Substitutions in a nanobody designed against Chryseobacterium Immunity protein 17

The surface that the nanobody (VHH) covered on Immunity protein 17 from Chryseobacterium was mostly helical, with a nonpolar stretch lying beside a region rich in charged side chains. All structures and binding changes described here were predicted by computation rather than observed in experiments.

Target sequence: MGIFEVIFQIIFTTLIGNNIYYLVRKIIGDKRSYKEIINSEKEDGWRYGTGMFVMFAFVIFLVKCTS

Starting nanobody: QVQLVETGGGLVQPGGSLRLSCTASGFFFTYRIMNWVRQAPGKGLEWLSGIFTYDGDSYYADSVKGRFTISRDNAKNTLYLQMNSLQPDDTAVYFCAKTNGNGYYDPGDIGGLDYWGQGTQVTVSS

Residues were numbered sequentially along each chain, not by an antibody scheme. Every substitution was in the binder, and each step was compared with the working design, the best variant up to that point.

The first step, F52V, changed a CDR2 ring that rested against target Y34, K35 and I38. Predicted affinity decreased. The variant could not be placed reliably, but valine was probably too small to span those residues.

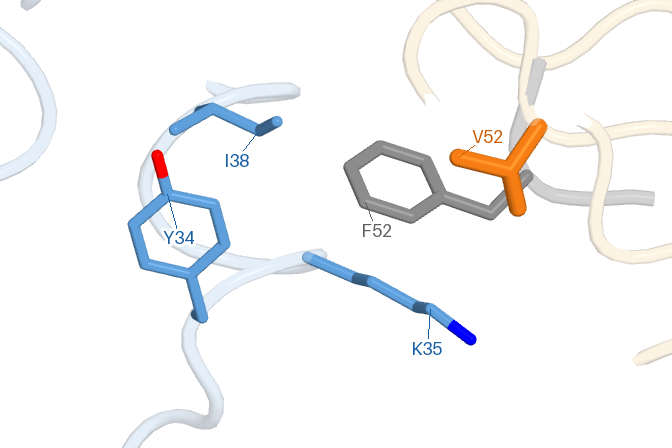
F52V beside target Y34, K35 and I38, with the old side chain gray, the new one orange and target residues blue. The close-ups each come from a single predicted structure, whose polar contacts are dashed; the description keeps to bonds found in a majority of the models.

Y31F+D57A+G103Q altered a tyrosine touching target T14 and I38, an aspartate salt-bridged to target K35, and a glycine grazing target R32, E36 and S40. The variant underperformed in silico and gave no dependable structure. Loss of the salt bridge was one plausible cause.

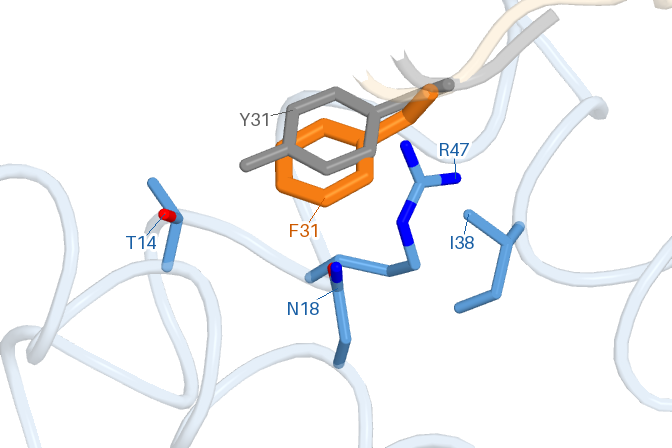
Y31F with target T14, N18, I38 and R47.

R32K replaced a CDR1 arginine that hydrogen-bonded to the target's I38 backbone and formed salt bridges with its E41 and D44, close to the like-charged R47. Computed binding went down. Although the geometry was uncertain, lysine kept the charge, suggesting that arginine's ability to engage several partners mattered.

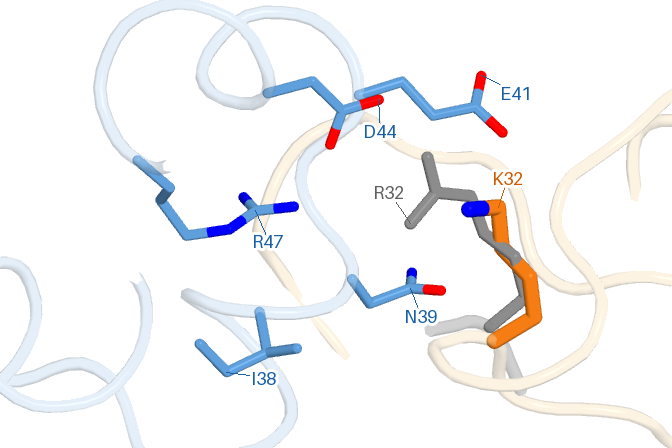
Binder R32K among target I38, N39, E41, D44 and R47.

In I33L+Y54F+Y59F, the isoleucine had contacted target N39, Y54 had lain against target L15 and Y34, and Y59 had hydrogen-bonded to target K35. Predicted affinity decreased, with no trustworthy pose. Either the lost hydroxyls or the altered branching at position 33 could have been responsible.

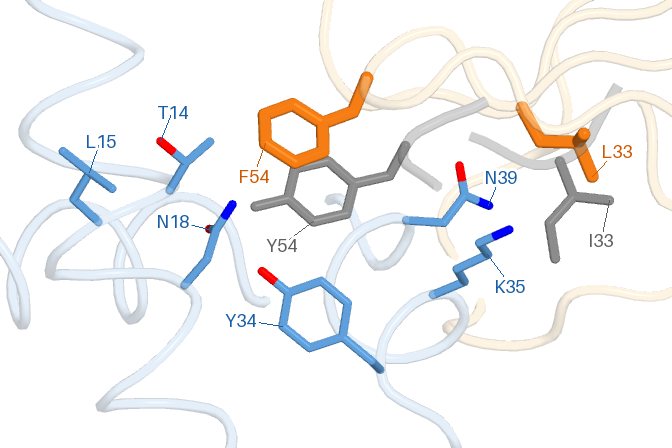
Y54F and I33L near target L15, Y34, K35 and N39.

I33T+D57Y+G103N changed the isoleucine on target N39, the aspartate paired with target K35, and the glycine near target R32, E36 and S40. Computed binding went down sharply. No clear complex emerged, though losing a charge pair while adding bulk may have disturbed the fit.

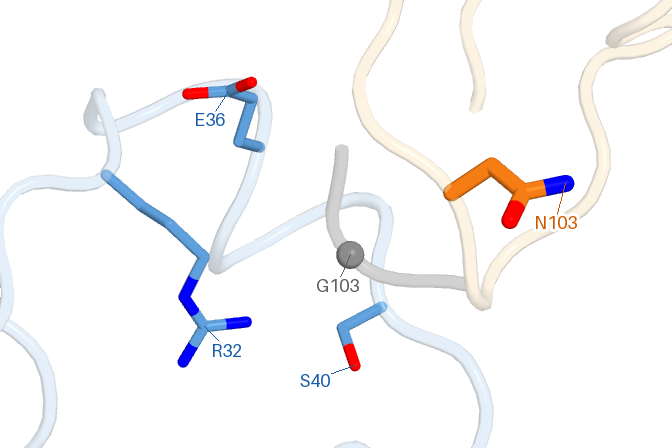
G103N, laid onto the earlier design's pose, with target R32, E36 and S40.

Next came Y31Q+G101Y+Y105N. Y31 had touched target T14 and I38, while in CDR3, G101 had shared a backbone hydrogen bond with target E41 and Y105 had leaned on target K35 and E36. This combination underperformed in silico and its placement was unresolved. Removing two aromatic contacts or crowding the glycine site could each have hurt.

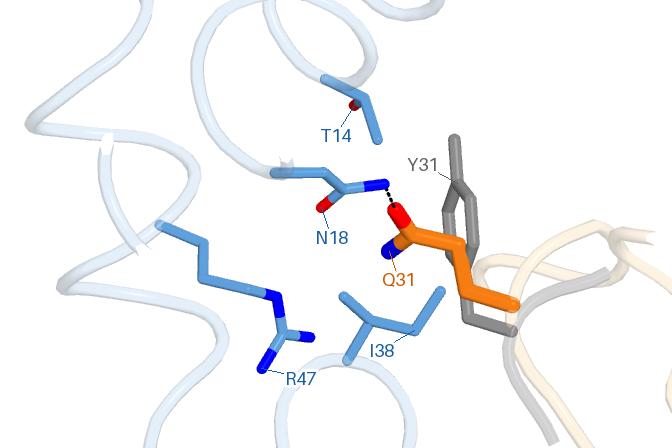
Y31Q beside target T14, N18, I38 and R47.

R32K+Y105R exchanged the arginine bridging target E41 and D44 and the tyrosine whose backbone hydrogen-bonded to target E36. A large decrease in predicted affinity followed. The variant lacked a reliable pose, perhaps because two loops were weakened at once.

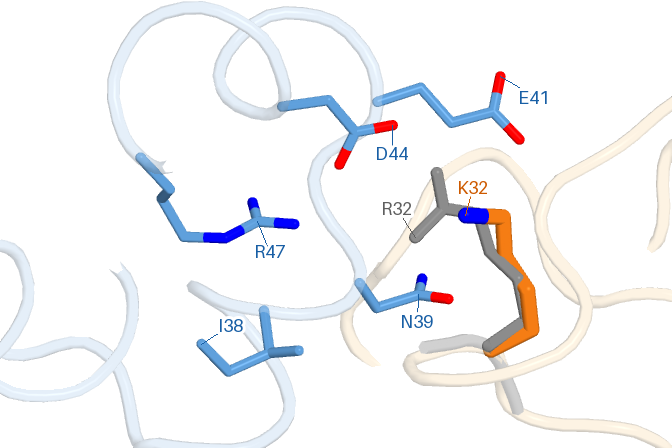
Binder R32K, overlaid on the earlier design's pose, near target I38, E41, D44 and R47.

G101N added a side chain where the binder's backbone met that of target E41. Computed binding went down, leaving the starting sequence as the working design. The new contacts were uncertain, but such a close approach may have depended on glycine's size or flexibility.

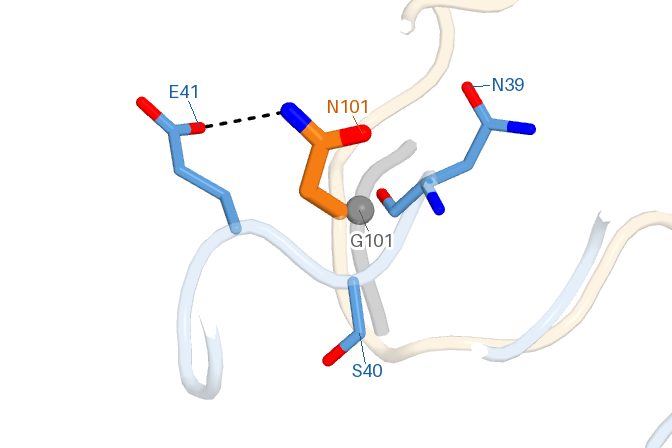
G101N with target N39, S40 and E41.

T99L+Y104P changed a CDR3 threonine that brushed target N39 and a tyrosine resting on target R32. The pair outperformed the starting sequence in silico and was carried forward. L99 still only brushed N39, and P104 made no lasting contact. Elsewhere, binder Y54 gained a hydrogen bond to target N18, binder R32 traded its salt bridge with target E41 for simple contact, and Y59 left target K35. These contacts did not readily explain the gain, which may have come from loop shape.

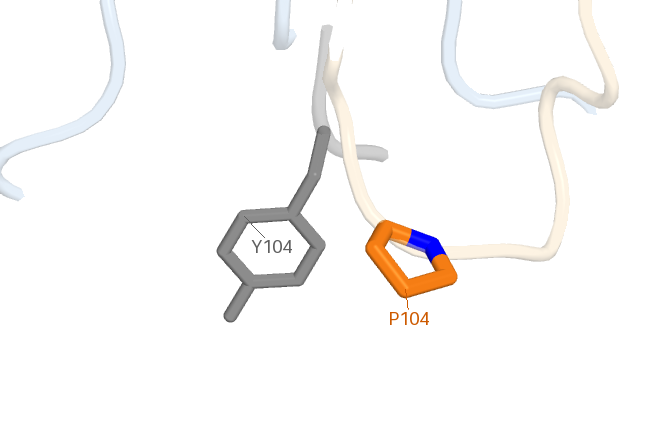
Y104P, with the old binder laid onto the new pose and no target residue close enough to draw.

D57L+N102H replaced the salt-bridge partner of target K35 and an asparagine at the fringe of target E41 and K42. Predicted affinity decreased steeply, and no credible pose remained. As in both earlier steps that removed D57, the missing charge was a likely contributor.

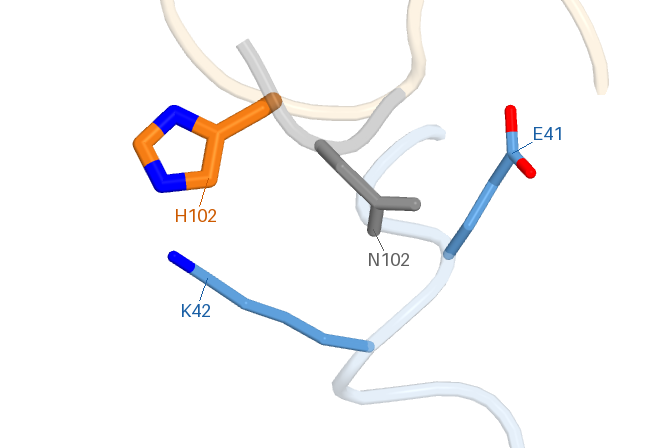
N102H, placed on the earlier design's pose, beside target E41 and K42.

Before Y31F+Y54L+P104Y, Y31 touched target I38, Y54 engaged target N18 and Y34, and P104 had no consistent partner. Computed binding went up, and this became the working design. F31 lay against target I11, T14, L15 and I38, L54 made only glancing contact, and the restored Y104 met target R32 and E36. Binder F28 also reached target I10, and binder R32 regained its salt bridge with target E41. Phenylalanine plausibly suited the nonpolar patch, although its contribution was not isolated.

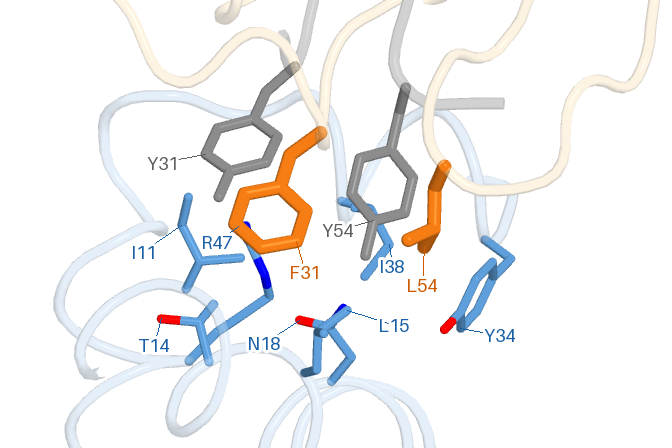
Y31F and Y54L with target I11, T14, L15, N18, Y34 and I38.

R32K+K98L altered both residues salt-bridged to target E41. The variant underperformed greatly in silico. K32 retained the bridge to target D44 but neither the one to E41 nor the hydrogen bond to I38, and L98 hardly reached the target. Leaving E41 without a charge partner probably cost much.

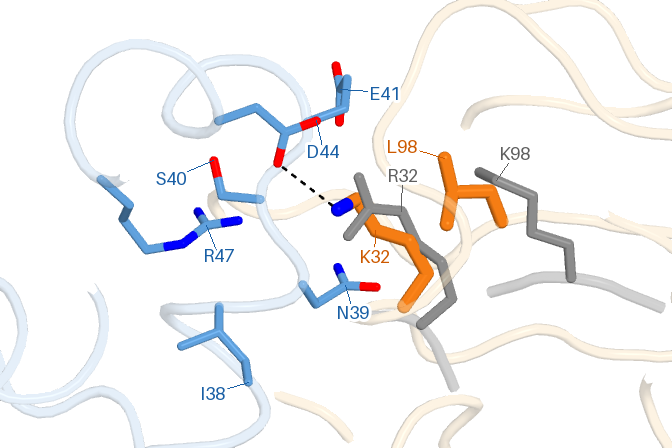
Binder R32K and K98L near target I38, N39, E41, D44 and R47.

G101Q changed the glycine bonded to the backbone of target E41. Predicted affinity decreased. Glutamine touched target S40 and E41 and hydrogen-bonded to the backbone of E41 and K42, but these additions apparently did not make up for glycine's own backbone pairing.

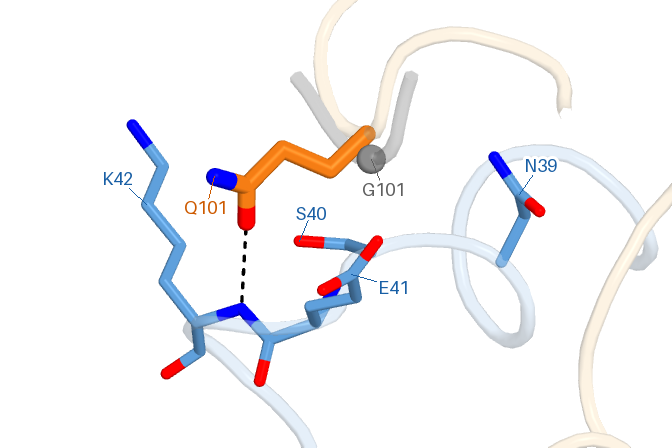
G101Q alongside target N39, S40, E41 and K42.

Y105R replaced the tyrosine that held target E36 through close contact and a backbone hydrogen bond. Computed binding went down. Despite its complementary charge, arginine found no stable partner, and binder I33 lost contact with target K35. The ring's fit seemed more useful here than a positive charge.

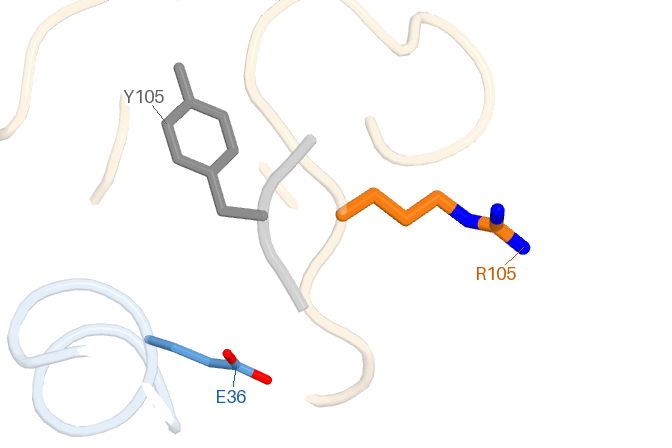
Y105R next to target E36.

F31Y+L99T+N102S involved the ring on the nonpolar patch, the leucine grazing target N39, and an asparagine by then without steady contact. Predicted affinity decreased markedly. Y31 hydrogen-bonded to the backbone of target I11 and L15 but no longer nestled against L15, and Y104 lost contact with target E36. Burying a hydroxyl may have been costly, as may undoing T99L.

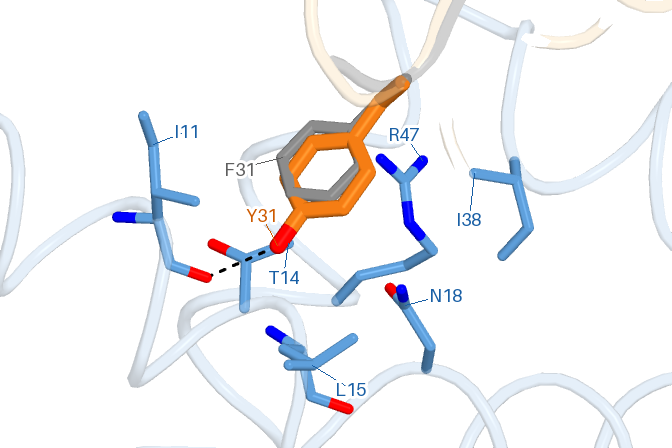
F31Y among target I11, T14, L15 and I38.

R32D+L54G+Y59F changed the arginine paired with target E41 and D44, a leucine skimming target L15 and Y34, and a tyrosine against target K35. Computed binding went far down, and the complex was poorly defined. Aspartate would probably have been repelled by the two acidic residues.

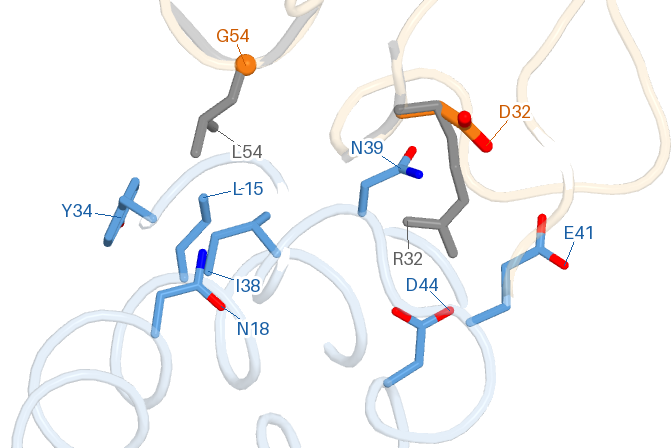
Binder R32D and L54G, laid onto the earlier design's pose, with target L15, Y34, I38, E41 and D44.

T30I replaced a CDR1 threonine that had no persistent target contact. Predicted affinity increased, and the substitution joined the working design. I30 lightly touched target I11, while F31 lost its contact there. A more hydrophobic edge may have suited the patch, but so faint a contact explained little.

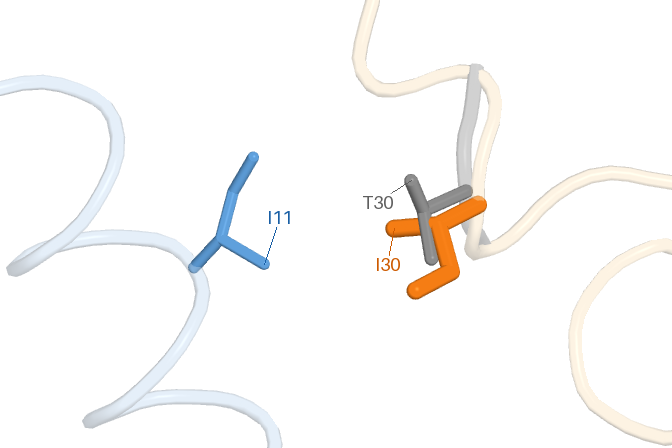
T30I beside target I11.

F52I+L99I+N102L altered the ring against target Y34, K35 and I38, the leucine near target N39, and the unengaged asparagine. In silico, the variant underperformed by a wide margin and had no settled pose. As with F52V, losing the broad aromatic surface was a likely cause.

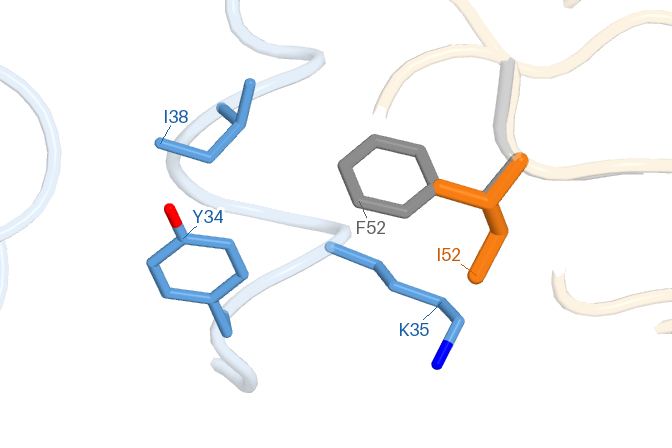
F52I, overlaid on the earlier design's pose, with target Y34, K35 and I38.

F28M+F31L+Y105K replaced three rings: F28 on target I10 and I11, F31 on target T14, L15 and I38, and Y105 on target E36. Computed binding went down heavily. The new contacts could not be assigned, but the nonaromatic replacements probably covered these surfaces less well.

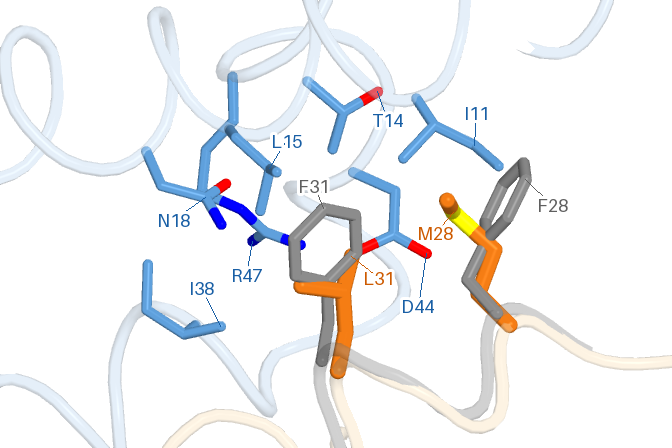
F31L and F28M near target I11, T14, L15, I38 and D44.

The best design overall carried T30I+Y31F+Y54L+T99L. It far outperformed the starting nanobody in silico, and its interface was predicted with moderate confidence.

Final sequence: QVQLVETGGGLVQPGGSLRLSCTASGFFFIFRIMNWVRQAPGKGLEWLSGIFTLDGDSYYADSVKGRFTISRDNAKNTLYLQMNSLQPDDTAVYFCAKLNGNGYYDPGDIGGLDYWGQGTQVTVSS

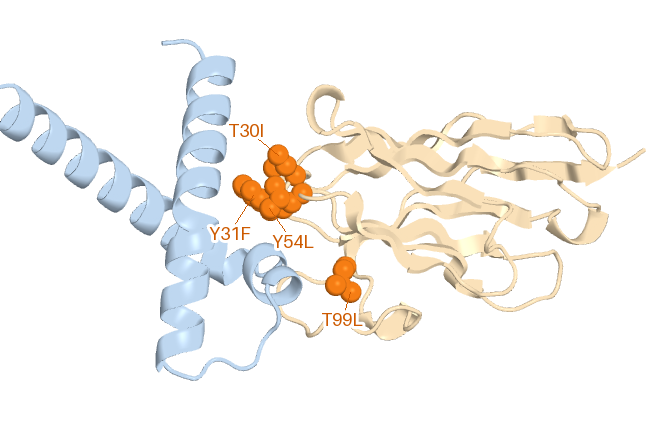
The final complex, with the target pale blue, the binder pale orange and side chains differing from the start as orange spheres.

The predictions favored a binder with a hydrophobic CDR1, in which F28 and F31, flanked by I30, covered target I10, I11, T14, L15 and I38. They also favored aromatic rings at position 52, against target Y34, K35 and I38, and at position 105, against target E36. The charged surface was best matched by arginine at binder position 32 for target E41 and D44, with K98 for E41 and D57 for K35, although these last two were tested only in combinations. The backbones of binder I33 and N100 held target N39, and glycine at 101 allowed backbone pairing with target E41. Leucines at 54 and 99 accompanied predicted gains without being tested alone. The changes to avoid, by these predictions, were shrinking the contacting rings, replacing binder R32 even with lysine, removing the charge partners of target K35 and E41, and adding a side chain at position 101.